Client: This site mixes arginines, charged and strongly hydrated, with greasy leucines and valines. How does a nanobody satisfy both? The target is an RNA-binding S4 domain-containing protein from the Terrabacteria group.

Target sequence: MRVDKYLQISQLVRRRVMAQRLCDAGRIQINERRAKPAAPVAVGDVLDVNLGERRLRVRVLHLPASPREAARTAPFEILDQERTGRWP

Starting nanobody: QVQLVESGGGLVQAGGSLRLSCAASGSTDDIFAMGWYRQAPGKERELVAAIIGEIVIVYADSVKGRFTISRDNAKNTVYLQMNSLKPEDTAVYYCNFVLLGDSPDIVFAEDYWGKGTPVTVSS

Predicted structure:
């Protein structure tokens, strides 16, 4: 499964177009390597989502067939989340 | 631009319950996260609960089992049900929305914050 599809179908990112743009901007890594939109995702992979002041790392648990399946059985587990930004 | 309107705070006795609401209005492209933070006098603002993406829920250890975060996607609204309230929960509660915006050259995340709603739990 492509990482841009996985990000959307697992419900980490609402729209696939945005998931693709995140990949193209260097915001997504698979196993510590920058991922292109088409990069394959496998069970056990670690996804790194870097949004600047927010960072999220998840381990892939399964590849859901639909967003509804992702809602029933968590497709990933959170390994780490950081917020390095300043409060308003 | 997004505006956040919080409601549901107030004064309640220990053991009581309150439900906070936060509605986002304006242009929302992609909501990445929504949640609640709190700040007691003389302390730093801390996470209470957050929804990341559509399905990932995170709670502070101090509120697990007592507080429940939920959302209504049709209304762009996040809720915090606070049960079994303790005097230690007294704080100003702030809602937070994180939106993913895009432009031709930049993908970015922006934090939006409510003005805060005071919660006082008396013994």
């Amino acid at each position: 499964m492509r990482v841009d599809k996985y990000l959307q179908i697992s419900q980490l990112v609402r729209r696939r177009v945005m998931a693709q743009r995140l990949c193209d901007a260097g915001r997504i890594q698979i196993n510590e390597r920058r991922a292109k939109p088409a990069a394959p995702v496998a069970v056990g992979d670690v996804l790194d989502v870097n949004l600047g002041e927010r960072r999220l790392r998840v381990r892939v648990l399964h590849l859901p067939a639909s967003p509804r399946e992702a809602a029933r059985t968590a497709p990933f587990e959170i390994l780490d989340q950081e917020r390095t930004g300043r409060w308003p | 631009q997004v505006q956040l309107v919080e409601s549901g705070g107030g004064l309640v006795q220990a053991g009581g319950s309150l439900r906070l609401s936060c509605a986002a209005s304006g242009s929302t492209d992609d909501i990445f996260a929504m949640g609640w933070y709190r700040q007691a006098p003389g302390k730093e603002r801390e996470l209470v609960a957050a929804i990341i993406g559509e399905i990932v829920i995170v709670y502070a250890d101090s509120v697990k089992g007592r507080f429940t975060i939920s959302r209504d996607n049709a209304k762009n609204t996040v809720y915090l049900q606070m049960n079994s309230l303790k005097p230690e929960d007294t704080a100003v509660y702030y809602c937070n929305f994180v939106l993913l915006g895009d432009s031709p050259d930049i993908v970015f995340a922006e934090d939006y914050w409510g003005k805060g709603t005071p919660v006082t739990v008396s013994s």

Consultant: An arginine offers a charged tip for salt bridges and a hydrocarbon stem for nonpolar contact, so each side chain's reach and shape matter alongside its charge. All structures and outcomes here are model predictions, untested by experiment. Numbering runs sequentially along each chain, without an antibody scheme. Every substitution is in the binder, and each step is compared with the reference, the best design so far.

Client: Is I52P+D111Y favourable or unfavourable for binding?

Consultant: Unfavourable, by prediction, so the starting design remains the reference. In CDR3, D111 forms salt bridges with target R54 and R83, despite lying near the like-charged target E53. In CDR2, I52 only grazes the target. Tyrosine removes a charge and proline constrains the backbone, but the variant has no reliable modelled placement, so the cause is uncertain.

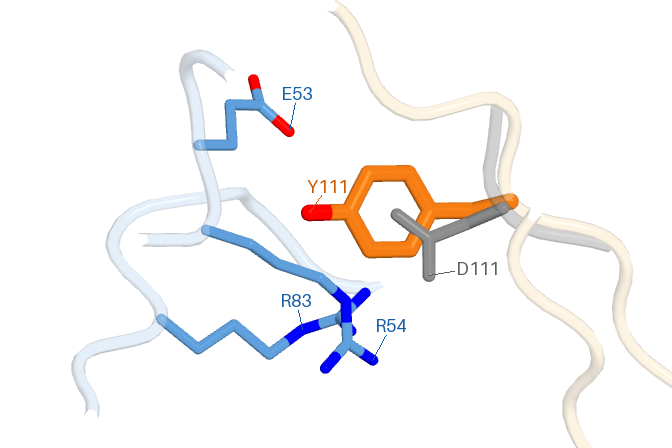
D111Y laid onto the earlier pose near target E53, R54 and R83, with the old side chain gray, the new one orange and target residues blue. Only one of the repeated predictions is pictured each time, with dashes for its possible hydrogen bonds; a bond that most other predictions lack is treated as absent in the text.

Client: Should D30E+D105G be avoided?

Consultant: No, it boosts predicted binding and becomes the reference. In CDR1, D30 has a salt bridge with target R15. The longer E30 pairs with target R14 and R15, hydrogen-bonds to their backbone and touches M18. Position 105, in CDR3, has no lasting contact either way. Extra reach is a plausible explanation, though glycine may also help the loop.

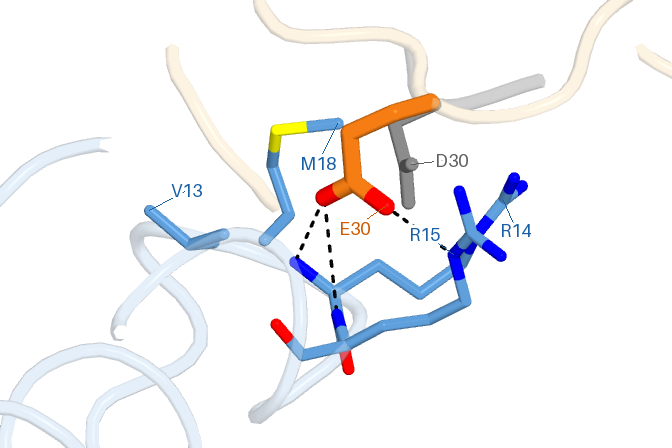
D30E beside target V13, R14, R15 and M18.

Client: Is binding preserved with A33E?

Consultant: Preserved and improved in the prediction, so it is carried forward. In CDR1, A33 just brushes target R54, whereas E33 forms salt bridges with R54 and R83. Binder L47 also meets target R83, while binder D111 gives up its bridge there. This lone substitution suggests that these arginines reward an acid placed within reach.

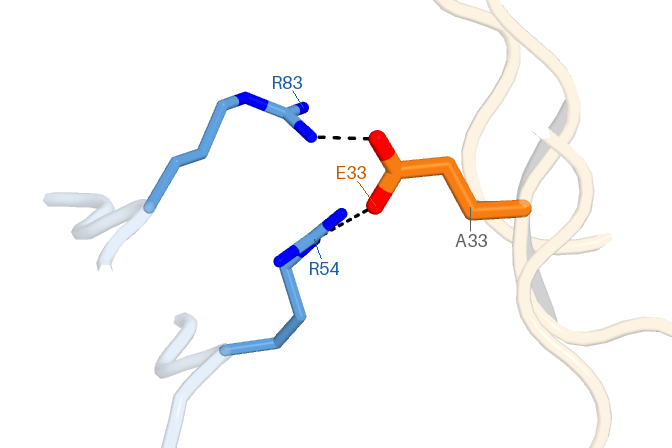
A33E with target R54 and R83.

Client: True or false: E30Q+I52L would favour binding.

Consultant: False; it is expected to weaken binding, and the reference stays. Q30 keeps contact with target M18 but loses the R15 salt bridge and the backbone hydrogen bonds. L52 rests more fully against target L56, and binder D29 picks up R15. Those gains apparently fall short, although the two substitutions cannot be judged separately.

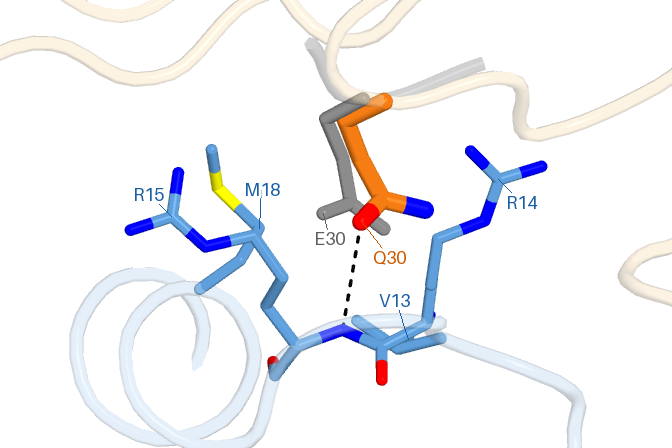
E30Q near target R14, R15 and M18.

Client: Suppose F32N+N96D were introduced. What would happen?

Consultant: Predicted binding falls sharply, so neither is kept. In CDR1, N32 still touches target L51, but replaces an aromatic ring with a small polar amide. In CDR3, position 96 trades a hydrogen bond to target R54 for a salt bridge with R15. The whole binder sits differently, so that bridge is no simple addition to the old interface.

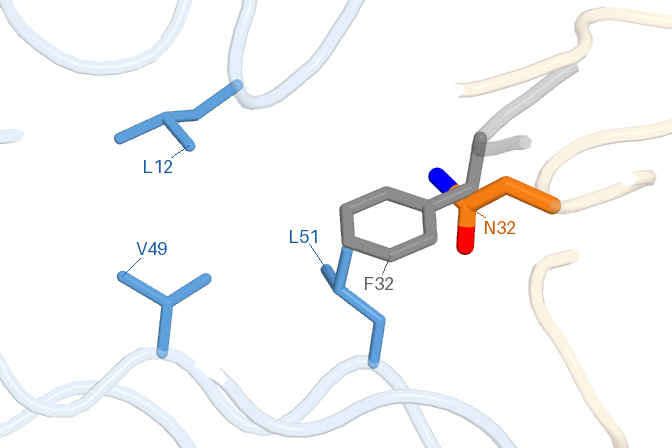
F32N with target L12, V49 and L51.

Client: Is A109I favourable or unfavourable?

Consultant: Favourable in the model, and it joins the reference. This CDR3 position lies against target L51 before and after, and the larger branched side chain probably covers the leucine better. Nearby, binder D102 gains contact with target M18, while binder V107 loses target A25 and its backbone hydrogen bond to R27.

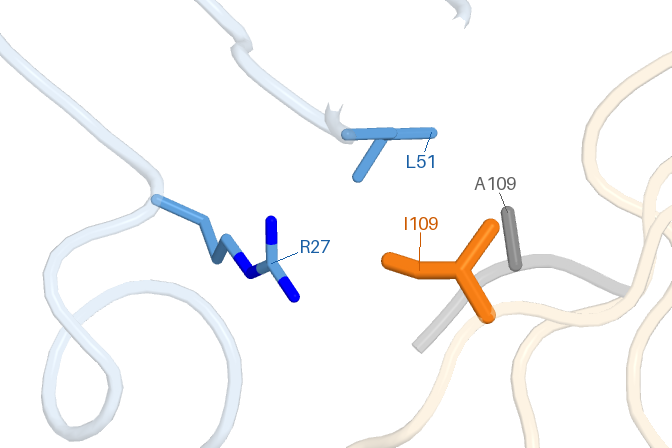
A109I beside target R27 and L51.

Client: Should I52D+G53A be avoided?

Consultant: Yes, predicted binding drops steeply, and the reference holds. I52 now leans against target L56, while its CDR2 neighbour G53 skims target Q11 and L12. Aspartate would put a charge beside a leucine, and alanine would restrict the loop. Either could hurt, but with no dependable pose for the variant, both ideas are conjecture.

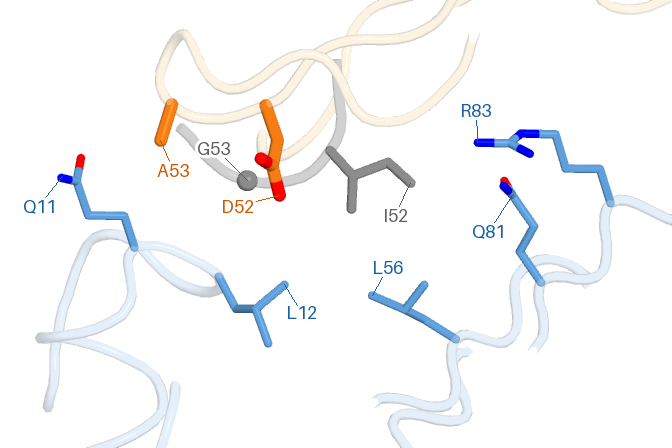
I52D+G53A laid onto the earlier pose near target Q11, L12 and L56.

Client: Is binding preserved with E54Q+V98I?

Consultant: Preserved and improved, as modelled, giving a new reference. In CDR2, Q54 retains the backbone-to-backbone hydrogen bond with target Q11 and adds contact with R14. In CDR3, I98 lies against target R54, as valine does. Binder F32 gains target L12 and framework Q39 gains target W87, while binder E33 loses its R83 bridge and binder N96 its R54 hydrogen bond. The changes are too widespread to credit either substitution.

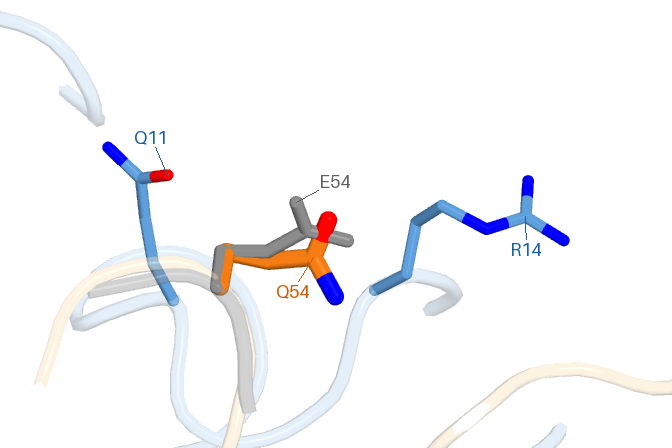
E54Q with target Q11 and R14.

Client: True or false: Q54D+I109A would favour binding.

Consultant: False; the predicted loss is large, so both are dropped. D54 keeps the bond to target Q11 and even adds a salt bridge with R14. A109 still touches target L51, but binder D102 loses its bridge to target R15. Returning to alanine undoes an earlier gain and probably contributes, though aspartate may share the blame. An added salt bridge does not guarantee a better design.

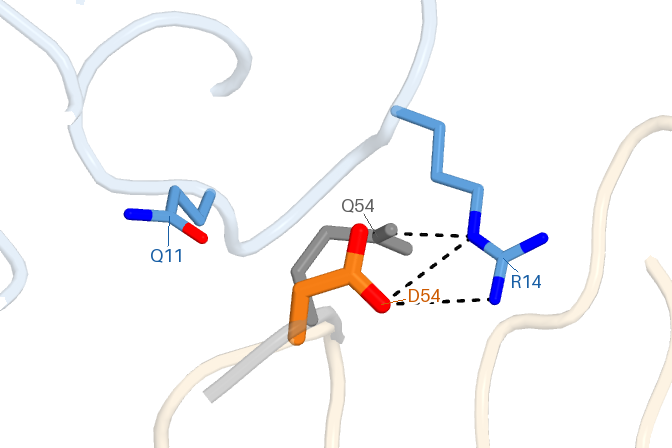
Q54D with target Q11 and R14.

Client: What would happen with D102N+I109P?

Consultant: Binding is predicted to weaken, leaving the reference unchanged. In CDR3, D102 bridges to target R15 and R21, whereas neutral N102 hydrogen-bonds to R21 and rests against it. P109 still meets target L51, but binder S103 loses its backbone hydrogen bond to R21. Lost charge and a stiffer loop are both plausible causes.

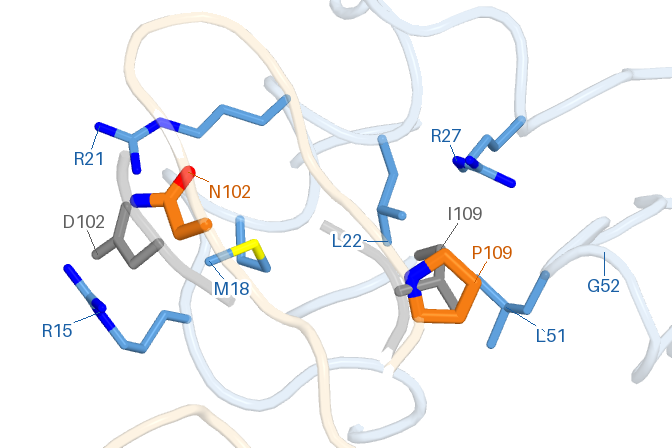
D102N+I109P among target R15, M18, R21, L22 and L51.

Client: Is V56A+V107T favourable or unfavourable?

Consultant: Favourable, by prediction, and both are carried forward. In CDR2, A56 keeps target F76 but lets go of I78. In CDR3, V107 touches target M18, R21 and L22, while T107 has no persistent contact. These losses do not explain the gain. The loops may settle better, since binder F32 gains target V13 and binder I55 gains A70 and A71, although binder D102 loses its R21 bridge.

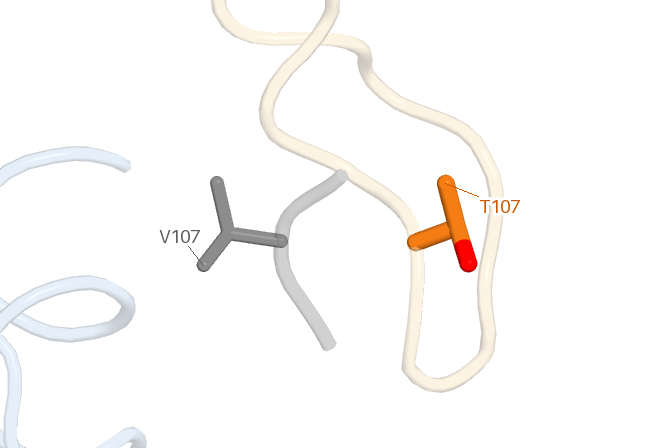
V107T, with the old binder laid onto the new pose and no target residue close enough to draw.

Client: Should F32Y be avoided?

Consultant: Not necessarily; it looks neutral in the model, and F32 stays. Phenylalanine sits among target L12, V13, L51 and L56, while tyrosine touches V49 and L51. Binder I98 also loses target L51. This nonpolar patch seems to accept either ring, with no evident benefit from the hydroxyl.

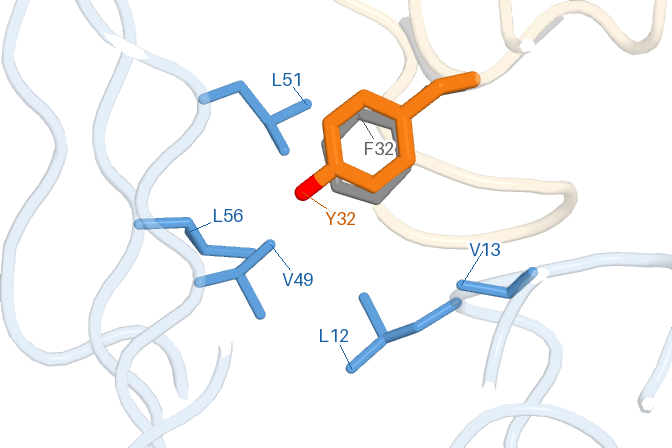
F32Y among target L12, V13, V49, L51 and L56.

Client: Is binding preserved with I55V+F108D?

Consultant: No, predicted binding is reduced, so the reference stands. In CDR2, I55 spans target Q11, A70, A71 and P75, but the shorter valine keeps only Q11. In CDR3, F108 covers target R21, L22 and A25, while aspartate finds no stable partner. Both give up nonpolar contact, which the restored bridge from binder D102 to target R21 apparently cannot offset.

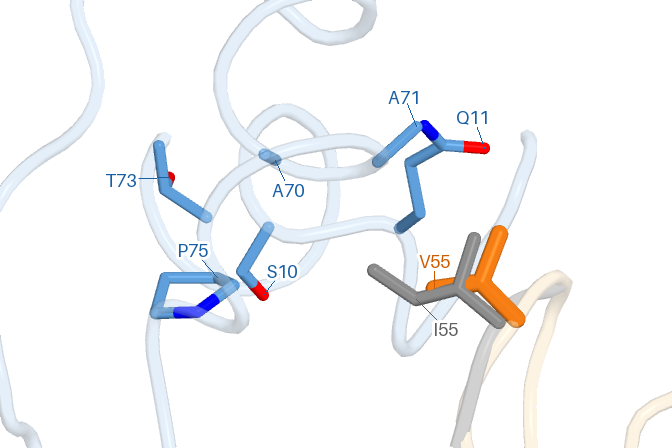
I55V near target Q11, A70, A71 and P75.

Client: True or false: E33D+F108Y would favour binding.

Consultant: False; the model has binding weaker, and neither is adopted. D33 retains the salt bridge with target R54, but Y108 fails to hold phenylalanine's contacts with target R21, L22 and A25. Binder F32 also loses target V13 and L56. The hydroxyl may fit poorly, or the shorter acid may shift CDR1.

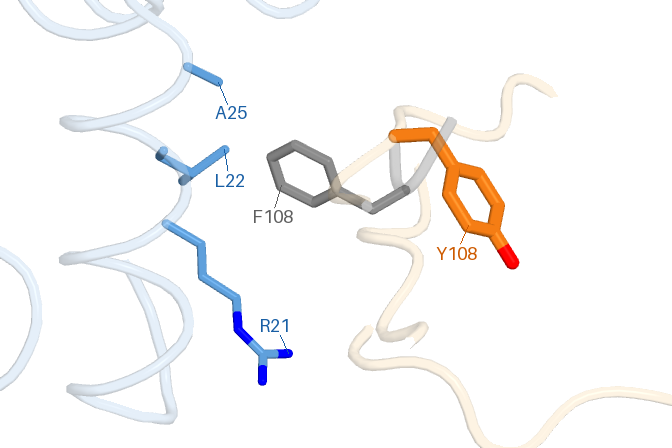
F108Y near target R21, L22 and A25.

Client: Suppose F32E+I109T were introduced. What follows?

Consultant: Predicted binding weakens greatly, and the reference is retained. E32 keeps only target L51 from the patch that phenylalanine covers. I109, which by now contacts target L22, R27 and L51, becomes a threonine that just skims L51 and G52. Binder E30 also loses its hydrogen bonds to the target backbone. Placing polar groups on both sides of that leucine is probably costly.

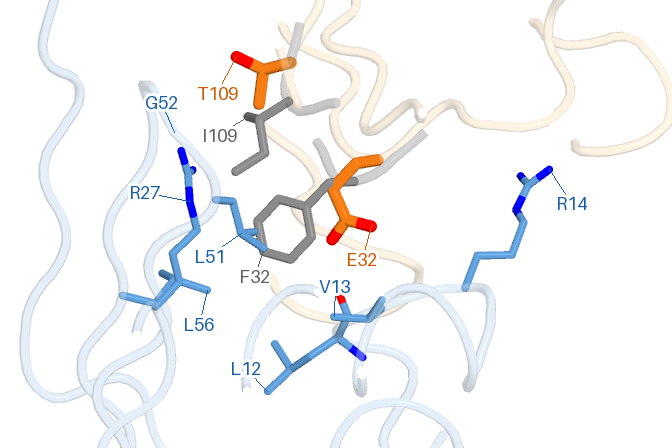
F32E+I109T around target L12, V13, R27, L51 and L56.

Client: Is I109H favourable or unfavourable?

Consultant: Unfavourable in the prediction, so isoleucine stays. Histidine touches target L51 and adds a hydrogen bond to its backbone, but gives up L22 and R27. Binder L100 also shifts from target L22 to L51. With only one substitution involved, the inference is cleaner: branched hydrocarbon suits this spot better than a polar ring.

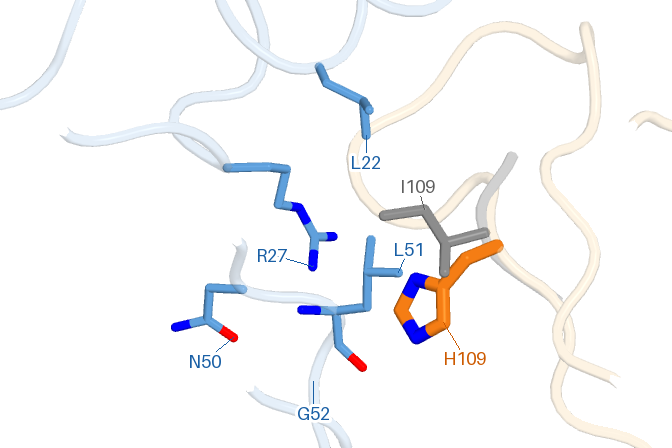
I109H beside target L22, R27 and L51.

Client: Should E30D+G105N be avoided?

Consultant: Yes, a large drop in binding is predicted, so the reference is kept. D30 holds the salt bridge with target R15 but loses the backbone hydrogen bonds to R14 and R15. G105, whose backbone now hydrogen-bonds to target R21, becomes an asparagine without a lasting contact. Shorter reach and lost glycine flexibility could both matter.

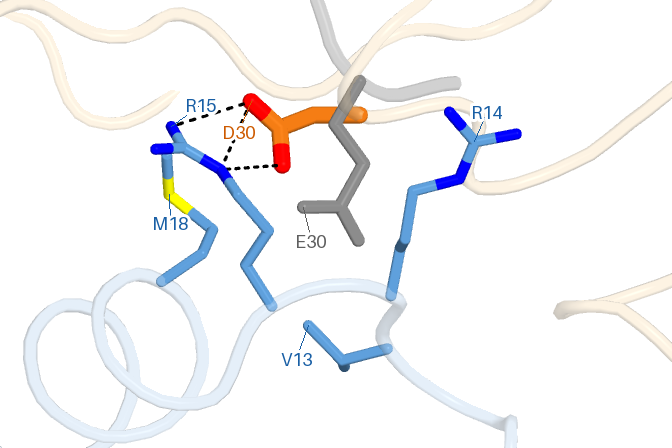
E30D near target R14 and R15.

Client: Is binding preserved with E30D+G101E?

Consultant: No, it is much reduced in the model, and neither is kept. D30 again has only its bridge to target R15. In CDR3, G101 makes a backbone hydrogen bond to target R21, whereas E101 merely grazes M18. Binder F32 also loses target L12, V13 and L56. E30D recurs in large losses, but always alongside a glycine replacement, so its share is unknown.

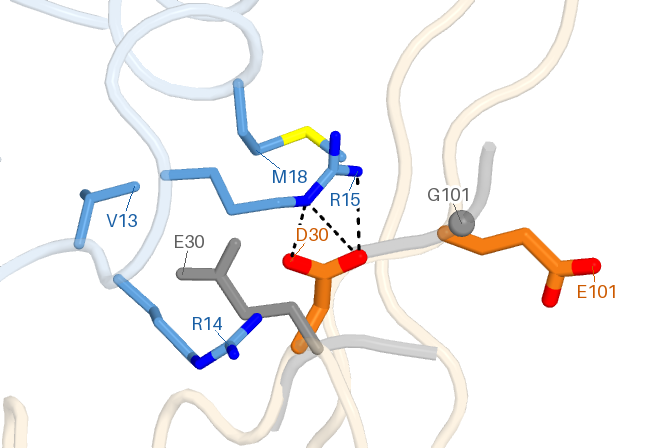
E30D+G101E near target R14, R15 and M18.

Client: True or false: I55F would favour binding.

Consultant: False; predicted binding is about the same, so I55 remains. Phenylalanine keeps target Q11 and A71 but loses A70 and P75, while binder A56 gains target I78. This patch appears to tolerate a larger nonpolar group without rewarding it.

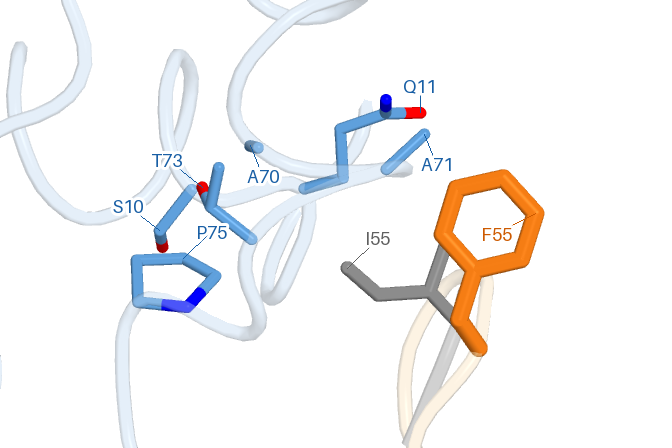
I55F near target Q11, A70, A71 and P75.

Client: Which design is best overall?

Consultant: The reference reached with V56A+V107T, which also carries D30E, A33E, E54Q, V98I, D105G and A109I. Its predicted binding is far better than the starting design's, and its interface is modelled with confidence.

Final sequence: QVQLVESGGGLVQAGGSLRLSCAASGSTDEIFEMGWYRQAPGKERELVAAIIGQIAIVYADSVKGRFTISRDNAKNTVYLQMNSLKPEDTAVYYCNFILLGDSPGITFIEDYWGKGTPVTVSS

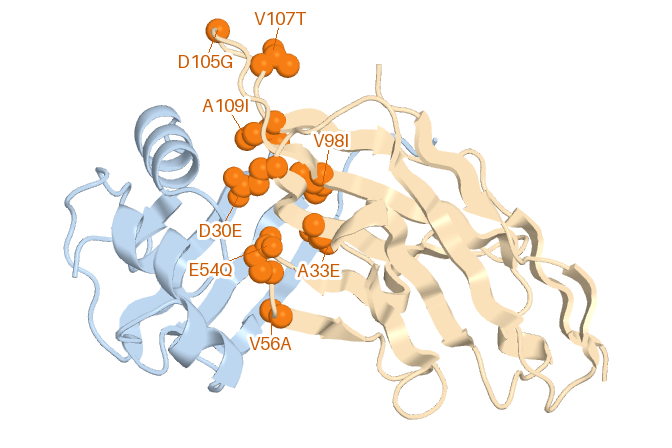
The final complex, with the target pale blue, the binder pale orange and side chains that differ from the start as orange spheres.

Client: What does this target want from a binder?

Consultant: The predictions favour well-placed acids around a nonpolar centre. Binder E30 reaches target R15 and the backbone there, and binder E33 pairs with target R54. Binder D102 and D111 add bridges to target R15 and R83. The clearest single gains are glutamate at 33 and isoleucine at 109.

Around target L51, they favour an aromatic ring at binder position 32 and branched hydrocarbon at 109, with I98 alongside. Binder F108 covers target R21, L22 and A25, and isoleucine or phenylalanine at 55 serves the patch around target A71. The favoured design keeps glycines at 101 and 105, whose backbones bond to target R21, while its framework contacts target R83, W87 and P88.

They disfavour histidine at 109. On the weaker evidence of paired substitutions, they also disfavour small polar or acidic groups at 32, 52 and 108, shortening or neutralising E30, and replacing those glycines. Even on this arginine-rich surface, an extra acid seems useful only where it reaches a partner without costing nonpolar contact or disturbing a loop.